# Designing a minibinder against the thioesterase YigI

The target is the bacterial medium/long-chain acyl-CoA thioesterase YigI: MDVGIVLKGCGPGWCETTLALQPRHLQQDAVVHAGVLGTMADHTAGGAGMTLMGAQEYVLTVEYKINLLRPATGSALFCRAEVLKPGSAVTVCESMVYAGSDAGGKLVAKATVTLAVMKKTG

The starting design is a 66-residue minibinder: SKQELIEKMKPIFKMFGVTDPEVRKRIAREYFRQMLKREGMIEYLEEIVEEMVEQLQKELEEEENN

This is the structural model for those sequences.
């Protein structure tokens, strides 16, 4: 399923994304599927990690833990991820997911995402 | 180096499927500005950022047309 996560912006150690909510994202009672929240948090954290990688490096998610804090409803989600601890083998990020178009909305989910730093083979 | 930052932006656009040139320029401008400020570059920052944004777009177009 194409989730529809859109890059809003990025900088050193951070990444922001948005998602325009569609029926395919919703479960019963118009609440966003937990899997959508997890995918958004994980993908945005990958973006934040990539901002600090060298040219021959990339990231793969090893694990993440997500806390679903409030039912997510409305027309859009916004996610901001930040690198908490960069590292040569492992980079740890935090993703904050909000209902709405920016961080002014309600915080609906929070994830800690562990990324493996991978080297491109030459 | 400026070319290293240009190369770092390409996989990020690929990761999120960013293809619209104006969206690419807007996002890249902010990314380059913040990365260069972090390195202490102050003088002529906006001119340098715009040169990098245009070079990135040129390289993406060449890569997508091959």
């Amino acid at each position: 399923m194409d989730v529809g996560i859109v890059l809003k912006g990025c900088g050193p150690g951070w990444c922001e994304t948005t998602l325009a909510l569609q029926p395919r994202h919703l479960q019963q009672d118009a609440v966003v599927h937990a899997g959508v929240l997890g995918t958004m948090a994980d993908h945005t954290a990958g973006g934040a990690g990539m901002t600090l990688m060298g040219a021959q490096e990339y990231v793969l998610t090893v694990e993440y833990k997500i806390n679903l804090l409030r039912p997510a409803t409305g027309s859009a989600l916004f996610c901001r991820a930040e690198v908490l601890k960069p590292g040569s083998a492992v980079t740890v990020c935090e993703s904050m997911v909000y209902a709405g178009s920016d961080a002014g909305g309600k915080l609906v989910a929070k994830a800690t995402v562990t990324l493996a730093v991978m080297k491109k083979t030459g | 180096s400026k070319q290293e930052l240009i190369e770092k932006m390409k996989p990020i656009f690929k990761m999120f499927g960013v293809t619209d040139p104006e969206v690419r320029k807007r996002i890249a401008r902010e990314y380059f500005r913040q990365m260069l400020k972090r390195e202490g570059m102050i003088e002529y920052l906006e001119e340098i950022v715009e040169e990098m944004v245009e070079q990135l777009q040129k390289e993406l177009e060449e890569e997508e047309n091959n």

All structures and binding outcomes here come from computation, and none has been measured.

## Around the target's L7 to G11 strand

Is the I27->Y, Y31->F variant worth synthesizing for tighter predicted binding? It is made from the template, the best design so far. Both positions lie in binder helix 2: I27 rests on target L7, K8 and G9, while Y31 contacts C10, G11 and T51 and hydrogen-bonds to the T51 backbone.

No, it is predicted to bind far worse, and no reliable complex emerges. Tyrosine may be too bulky at 27, and phenylalanine lacks a hydroxyl to bond with at 31.

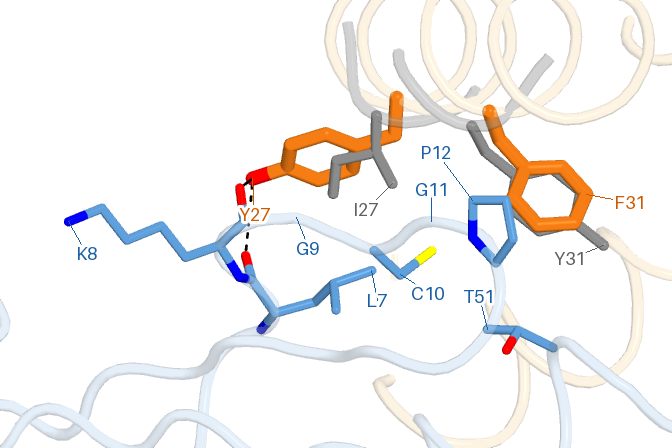
I27->Y and Y31->F near target L7 to P12 and T51, with old side chains gray, new ones orange and target residues blue. These views use one predicted model apiece and draw its polar contacts as dashes; the text counts only contacts that most of the models share.

How do K8->V, I12->L and I27->L affect modelled affinity? In binder helix 1, K8 hydrogen-bonds to the target's T51 backbone and I12 packs against M50 and T51. I27 lies along the strand.

Predicted affinity decreases. V8 only grazes T51, L12 shifts to G47, and L27 keeps just L7. Despite small gains elsewhere, binder Q34 also loses its bond to target W14. Even similar hydrophobic side chains apparently fit differently here.

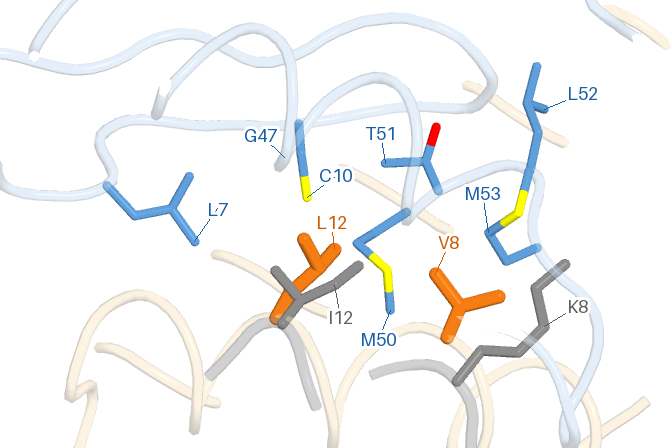
I12->L and K8->V near target G47, M50 and T51.

Could F16->L, R26->Y and I27->L weaken the modelled interaction? Binder F16, in helix 1, nestles among target L7, C15, T17, H43 and G47. R26, in helix 2, hydrogen-bonds to the target's K8 backbone, which I27 also borders.

Yes, they are expected to weaken it greatly, leaving no credible pose. Losing a well-surrounded ring and a backbone bond together may be too much.

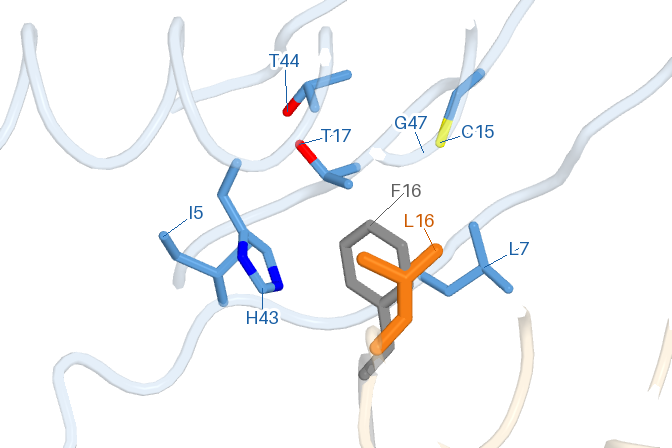
F16->L among target L7, C15, T17, H43 and G47.

Is the E30->W, Y31->R variant predicted to strengthen or weaken binding? Binder E30, in helix 2, only brushes target C10, whereas Y31 spans C10, G11 and T51.

It is predicted to weaken binding sharply, and its placement is uncertain. Arginine brings charge to a largely nonpolar patch, and tryptophan may crowd the strand.

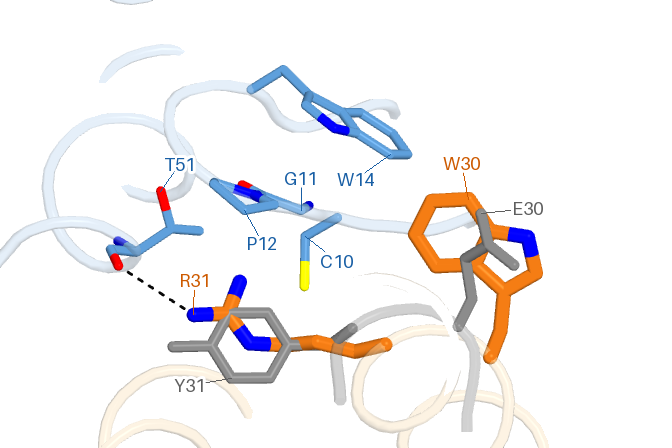
Y31->R and E30->W near target C10, G11, W14 and T51.

## The pocket between the target's L7 and H43

Would M15->Y and F16->S be expected to raise or lower binding relative to the template? Binder M15, in helix 1, lies on target H43, G46 and G47 and bonds to H43 through its backbone. F16 fills the adjoining pocket.

They are predicted to lower it. Y15 covers the same residues and adds M50, but S16 reaches only L7. The emptied pocket is the likelier cause.

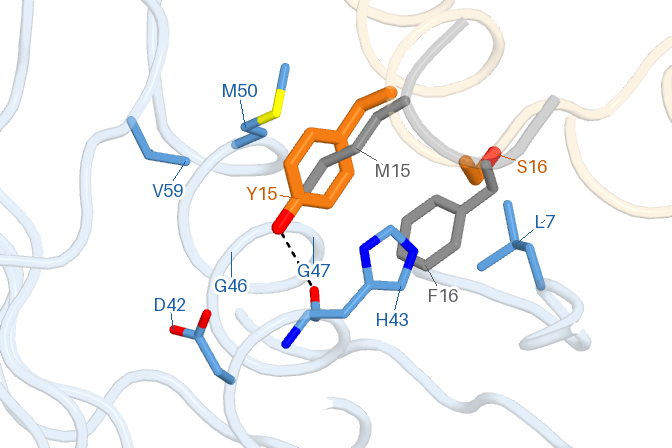
M15->Y and F16->S near target L7, H43, G46, G47 and M50.

Is the F16->N, Q34->R variant worth making? F16 occupies that pocket, while binder Q34, in helix 2, touches target P12 and W14 and hydrogen-bonds to W14.

No, much weaker binding is expected, with no dependable pose. Small, polar asparagine seems a poor substitute for the ring, and arginine cannot accept a hydrogen bond as glutamine can.

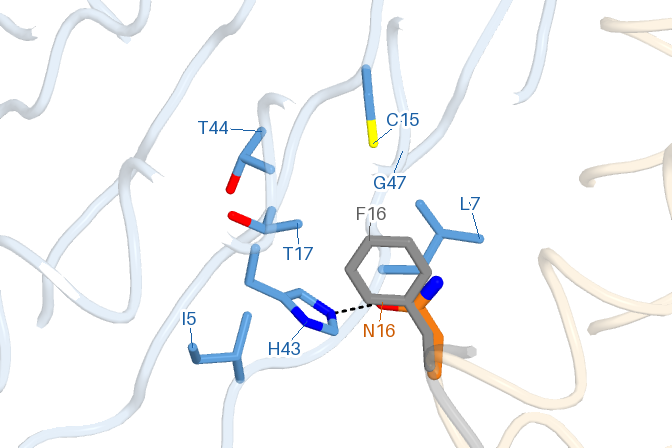
F16->N among target L7, C15, T17, H43 and G47.

## Helix 2 against the target's P12 and W14

What do E30->Q, Q34->E and R38->Y do to predicted affinity? Along binder helix 2, E30 skims target C10, Q34 engages P12 and W14, and R38 leans on P12.

Computed affinity falls. Q30 gains W14, and E34 and Y38 preserve the old contacts. However, binder I27 leaves target G9 and Y31 loses its T51 bond. The helix may sit differently, but these contacts do not clearly explain the decline.

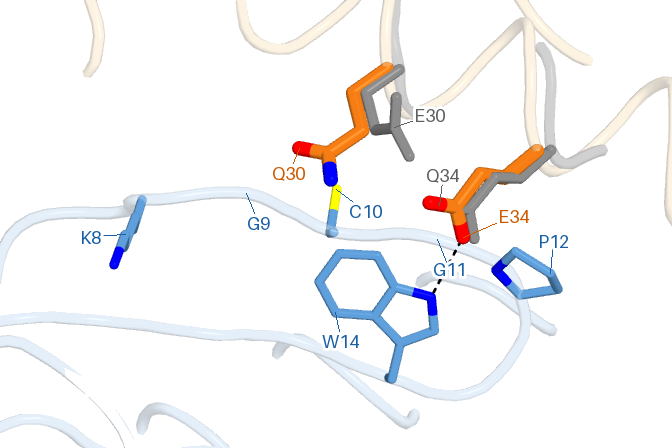
Q34->E and E30->Q near target C10, P12 and W14.

Could Y31->W and Q34->M weaken the predicted interaction? Both original binder residues combine packing with a hydrogen bond, Y31 to the target's T51 backbone and Q34 to W14.

Yes, they are expected to. W31 keeps its neighbors and adds P12, and M34 still covers P12 and W14, but both bonds disappear. The extra bulk apparently does not compensate.

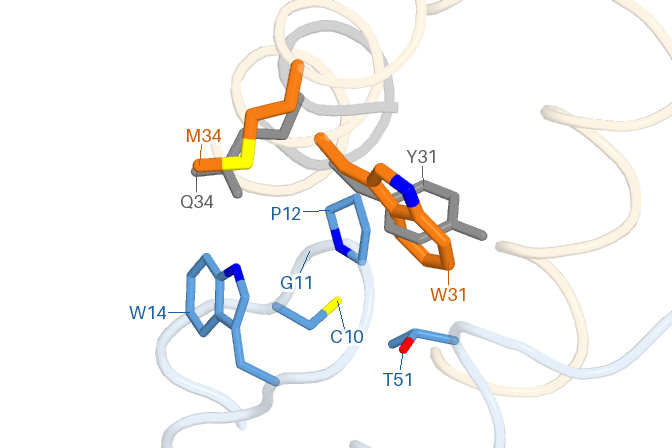
Y31->W and Q34->M near target C10, P12, W14 and T51.

## Around the target's M50 and the neighboring pocket

Are P11->R and I27->V predicted to strengthen or weaken binding? Binder P11, in helix 1, sits on target M50, and I27 contacts L7, K8 and G9.

Neither; predicted binding stays about the same. R11 keeps M50 and bonds to the target's A55 and E57 backbones, but approaches the positively charged K120. V27 loses target K8, binder I12 loses M50, and Y31 loses its T51 bond. Gains and losses may cancel, and the template stays.

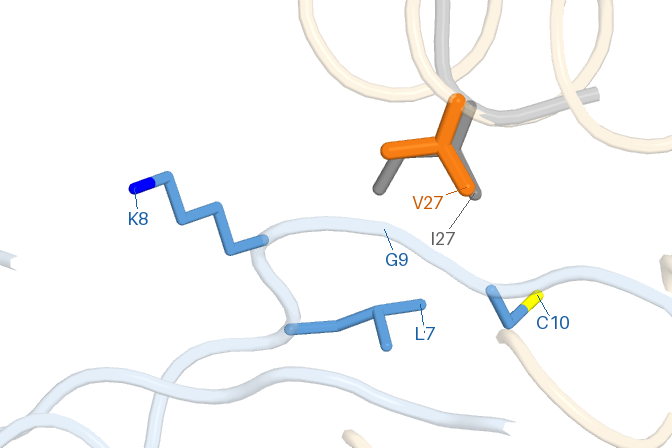
I27->V beside target L7, K8, G9 and C10.

Would P11->K, F16->L and Y31->S be predicted to raise or lower binding? These binder positions contact target M50, the pocket beside H43, and the C10, G11 and T51 patch, respectively.

They are expected to lower it steeply. K11 makes the same contacts as R11 did, which points toward the lost rings. L16 retains only L7 and H43, S31 only C10, with a backbone bond, and binder M15 slips off H43 and G47.

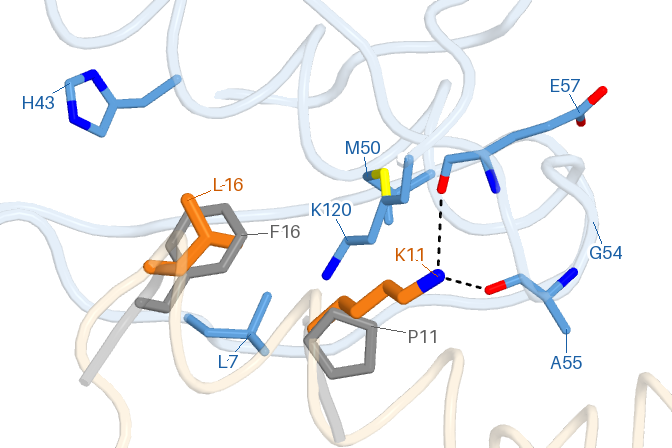
F16->L and P11->K near target L7, H43, M50, A55, E57 and K120.

Is the I12->P, Y31->R variant worth synthesizing? Binder I12 packs against target M50 and T51, and Y31 meets T51 from the other helix.

No, it is expected to bind much worse, and no convincing complex forms. Proline may distort helix 1, while arginine again replaces an aromatic ring with a flexible, charged chain.

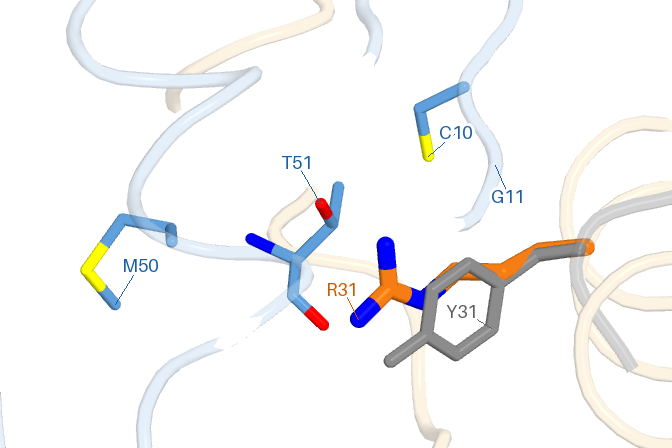
Y31->R near target C10, G11, M50 and T51, with the variant laid onto the earlier design's pose.

How do F16->M, Q34->W and R38->N affect computed affinity? Binder F16 fills the pocket, Q34 bonds to target W14, and R38 touches P12.

Modelled affinity drops greatly. M16 reaches only L7 and H43, and binder M15 again leaves H43 and G47. W34 packs without the bond, and N38 scarcely reaches P12. The resemblance to L16 suggests that the pocket needs the ring's shape as well as its hydrophobicity.

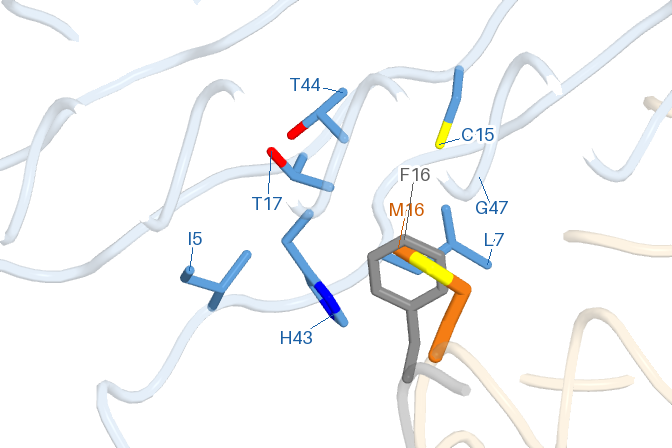
F16->M among target L7, C15, T17, H43 and G47.

Could P11->Q and M35->R weaken the modelled interaction? Binder P11 rests on target M50, and M35, in helix 2, on P12.

That is unlikely; they are predicted to strengthen it, and this variant becomes the template. Q11 gives up M50 but bonds to the target's A55 backbone, with no charge to repel K120. R35 keeps P12 and bonds to the T51 backbone. Binder K8 trades its T51 bond for one to the G54 backbone and packs against M50 and M53. Pairing with exposed backbone plausibly helps, though neither mutation is tested alone.

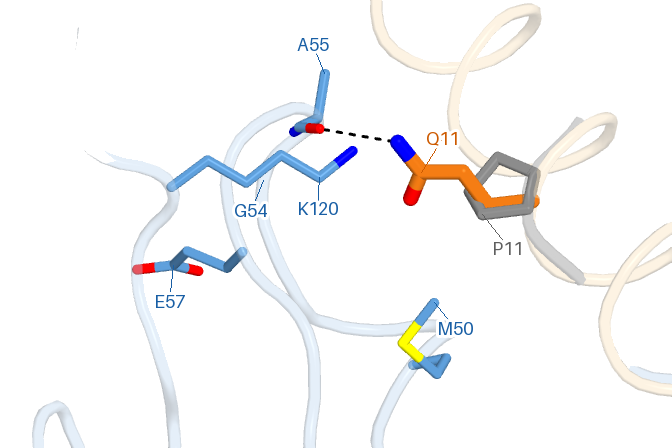
P11->Q near target M50, G54, A55, E57 and K120.

## The edges of the interface

Are Q34->L, K37->L and I48->T predicted to strengthen or weaken binding? Binder Q34 packs against target P12 and W14 and bonds to W14. K37 in helix 2 and I48 in helix 3 make no lasting target contact.

They are predicted to strengthen it, and all three carry forward into the template. L34 keeps the packing without the bond, while L37 and T48 stay clear of the target. Leucine may suit these nonpolar rings, but the contacts cannot say which mutation helps.

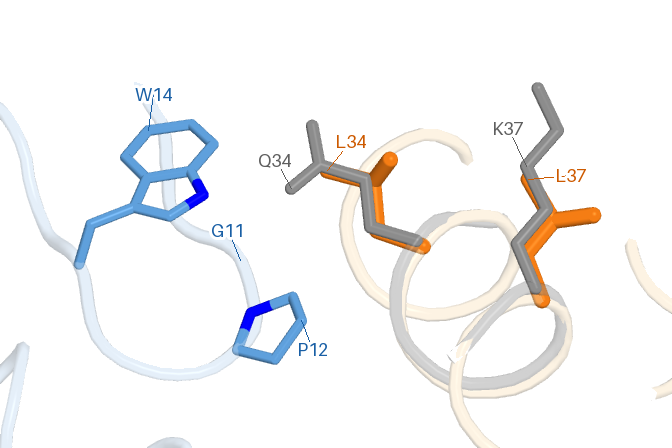
Q34->L and K37->L, with target G11, P12 and W14.

Would F13->L, K14->Y and R38->Y be expected to raise or lower binding? In binder helix 1, F13 touches target L7 and K14 has no regular partner. R38 contacts P12.

They are predicted to lower it drastically, and no trustworthy pose remains. F13 may support the binder's fold as well as covering L7, but any of the three could be responsible.

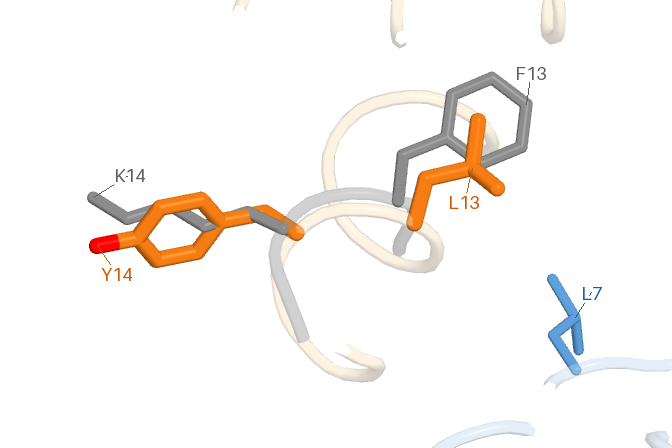
F13->L and K14->Y, with target L7.

Is the L34->E, R38->Y variant worth making? Binder L34 covers target P12 and W14, and R38 touches P12.

No, it is predicted to bind worse. Yet E34 keeps the packing and restores a bond to W14, and Y38 adds L52 to P12. The contacts leave the decline unexplained.

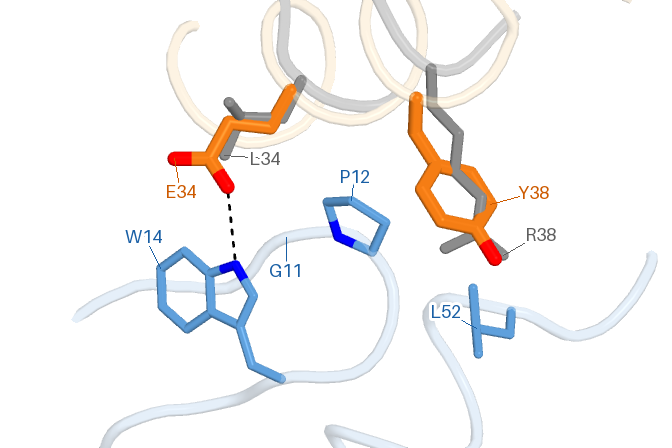
L34->E and R38->Y near target P12, W14 and L52.

What effect do E22->A and R38->Y have on modelled affinity? Binder E22, early in helix 2, has no steady partner on the target, while R38 meets P12.

Predicted affinity decreases greatly. A22 stays out of contact, and Y38 again touches P12 and L52. Every variant with Y38 has lost ground, making it the suspect, although the larger drop here may involve E22's role within the binder.

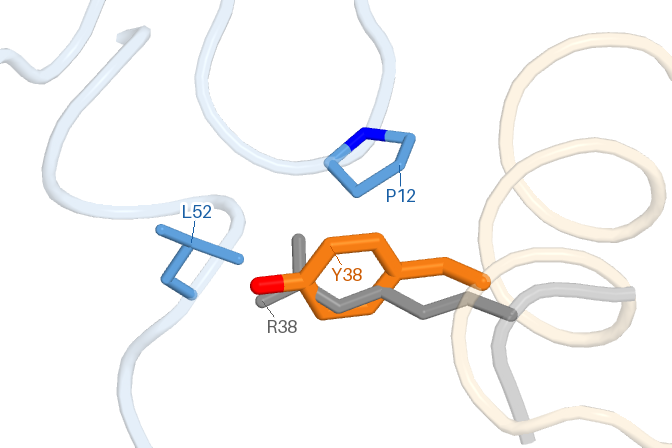
R38->Y beside target P12 and L52.

Could E7->D, L34->E and L56->V weaken the predicted interaction? Binder E7, in helix 1, grazes target A55, L34 covers P12 and W14, and L56, in helix 3, is out of contact.

Probably not; binding is expected to stay similar, and the template is kept. D7 still grazes A55, V56 stays clear, and E34 packs as before and bonds to W14. Binder E4 loses A55. Glutamate thus seems tolerable at 34, which casts further suspicion on Y38.

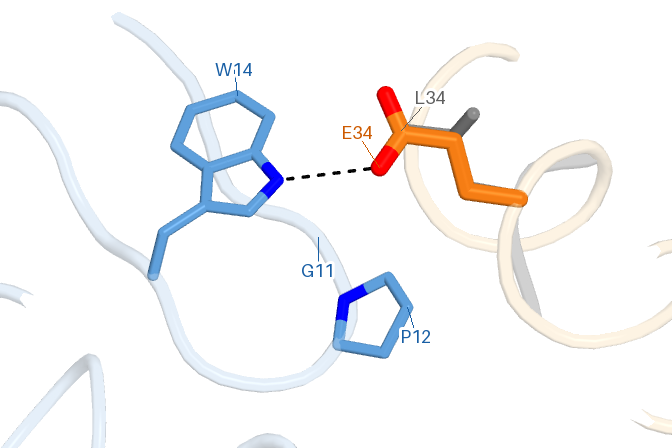
L34->E beside target G11, P12 and W14.

## What the target wants from a binder

The best design carries P11->Q, Q34->L, M35->R, K37->L and I48->T, and is predicted to bind far better than the start, in a confidently modelled complex: SKQELIEKMKQIFKMFGVTDPEVRKRIAREYFRLRLLREGMIEYLEETVEEMVEQLQKELEEEENN

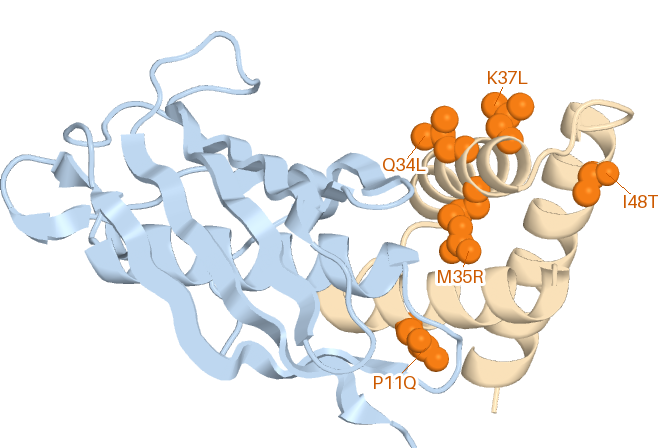
The final complex, with the target pale blue, the binder pale orange and side chains that differ from the start as orange spheres.

Because mutations always come in groups, these preferences are inferences. The predictions favor keeping two aromatic anchors on the binder: F16 in the pocket between target L7 and H43, and Y31 across C10, G11 and T51. Every variant replacing either fares worse. Around them, binder I12, F13, M15 and I27 supply close hydrophobic packing.

At the rim, the predictions favor side chains that hydrogen-bond to target backbone: binder K8 to G54 and E57, Q11 to A55, R26 to the target's K8, and R35 to T51. Binder position 34 should cover target P12 and W14, where leucine and glutamate both appear acceptable, and position 38 does best as arginine.

The changes to avoid, by these predictions, are smaller or polar residues at binder position 16, replacements for Y31, proline at 12 and tyrosine at 38. Positive charge at 11, close to target K120, shows no benefit.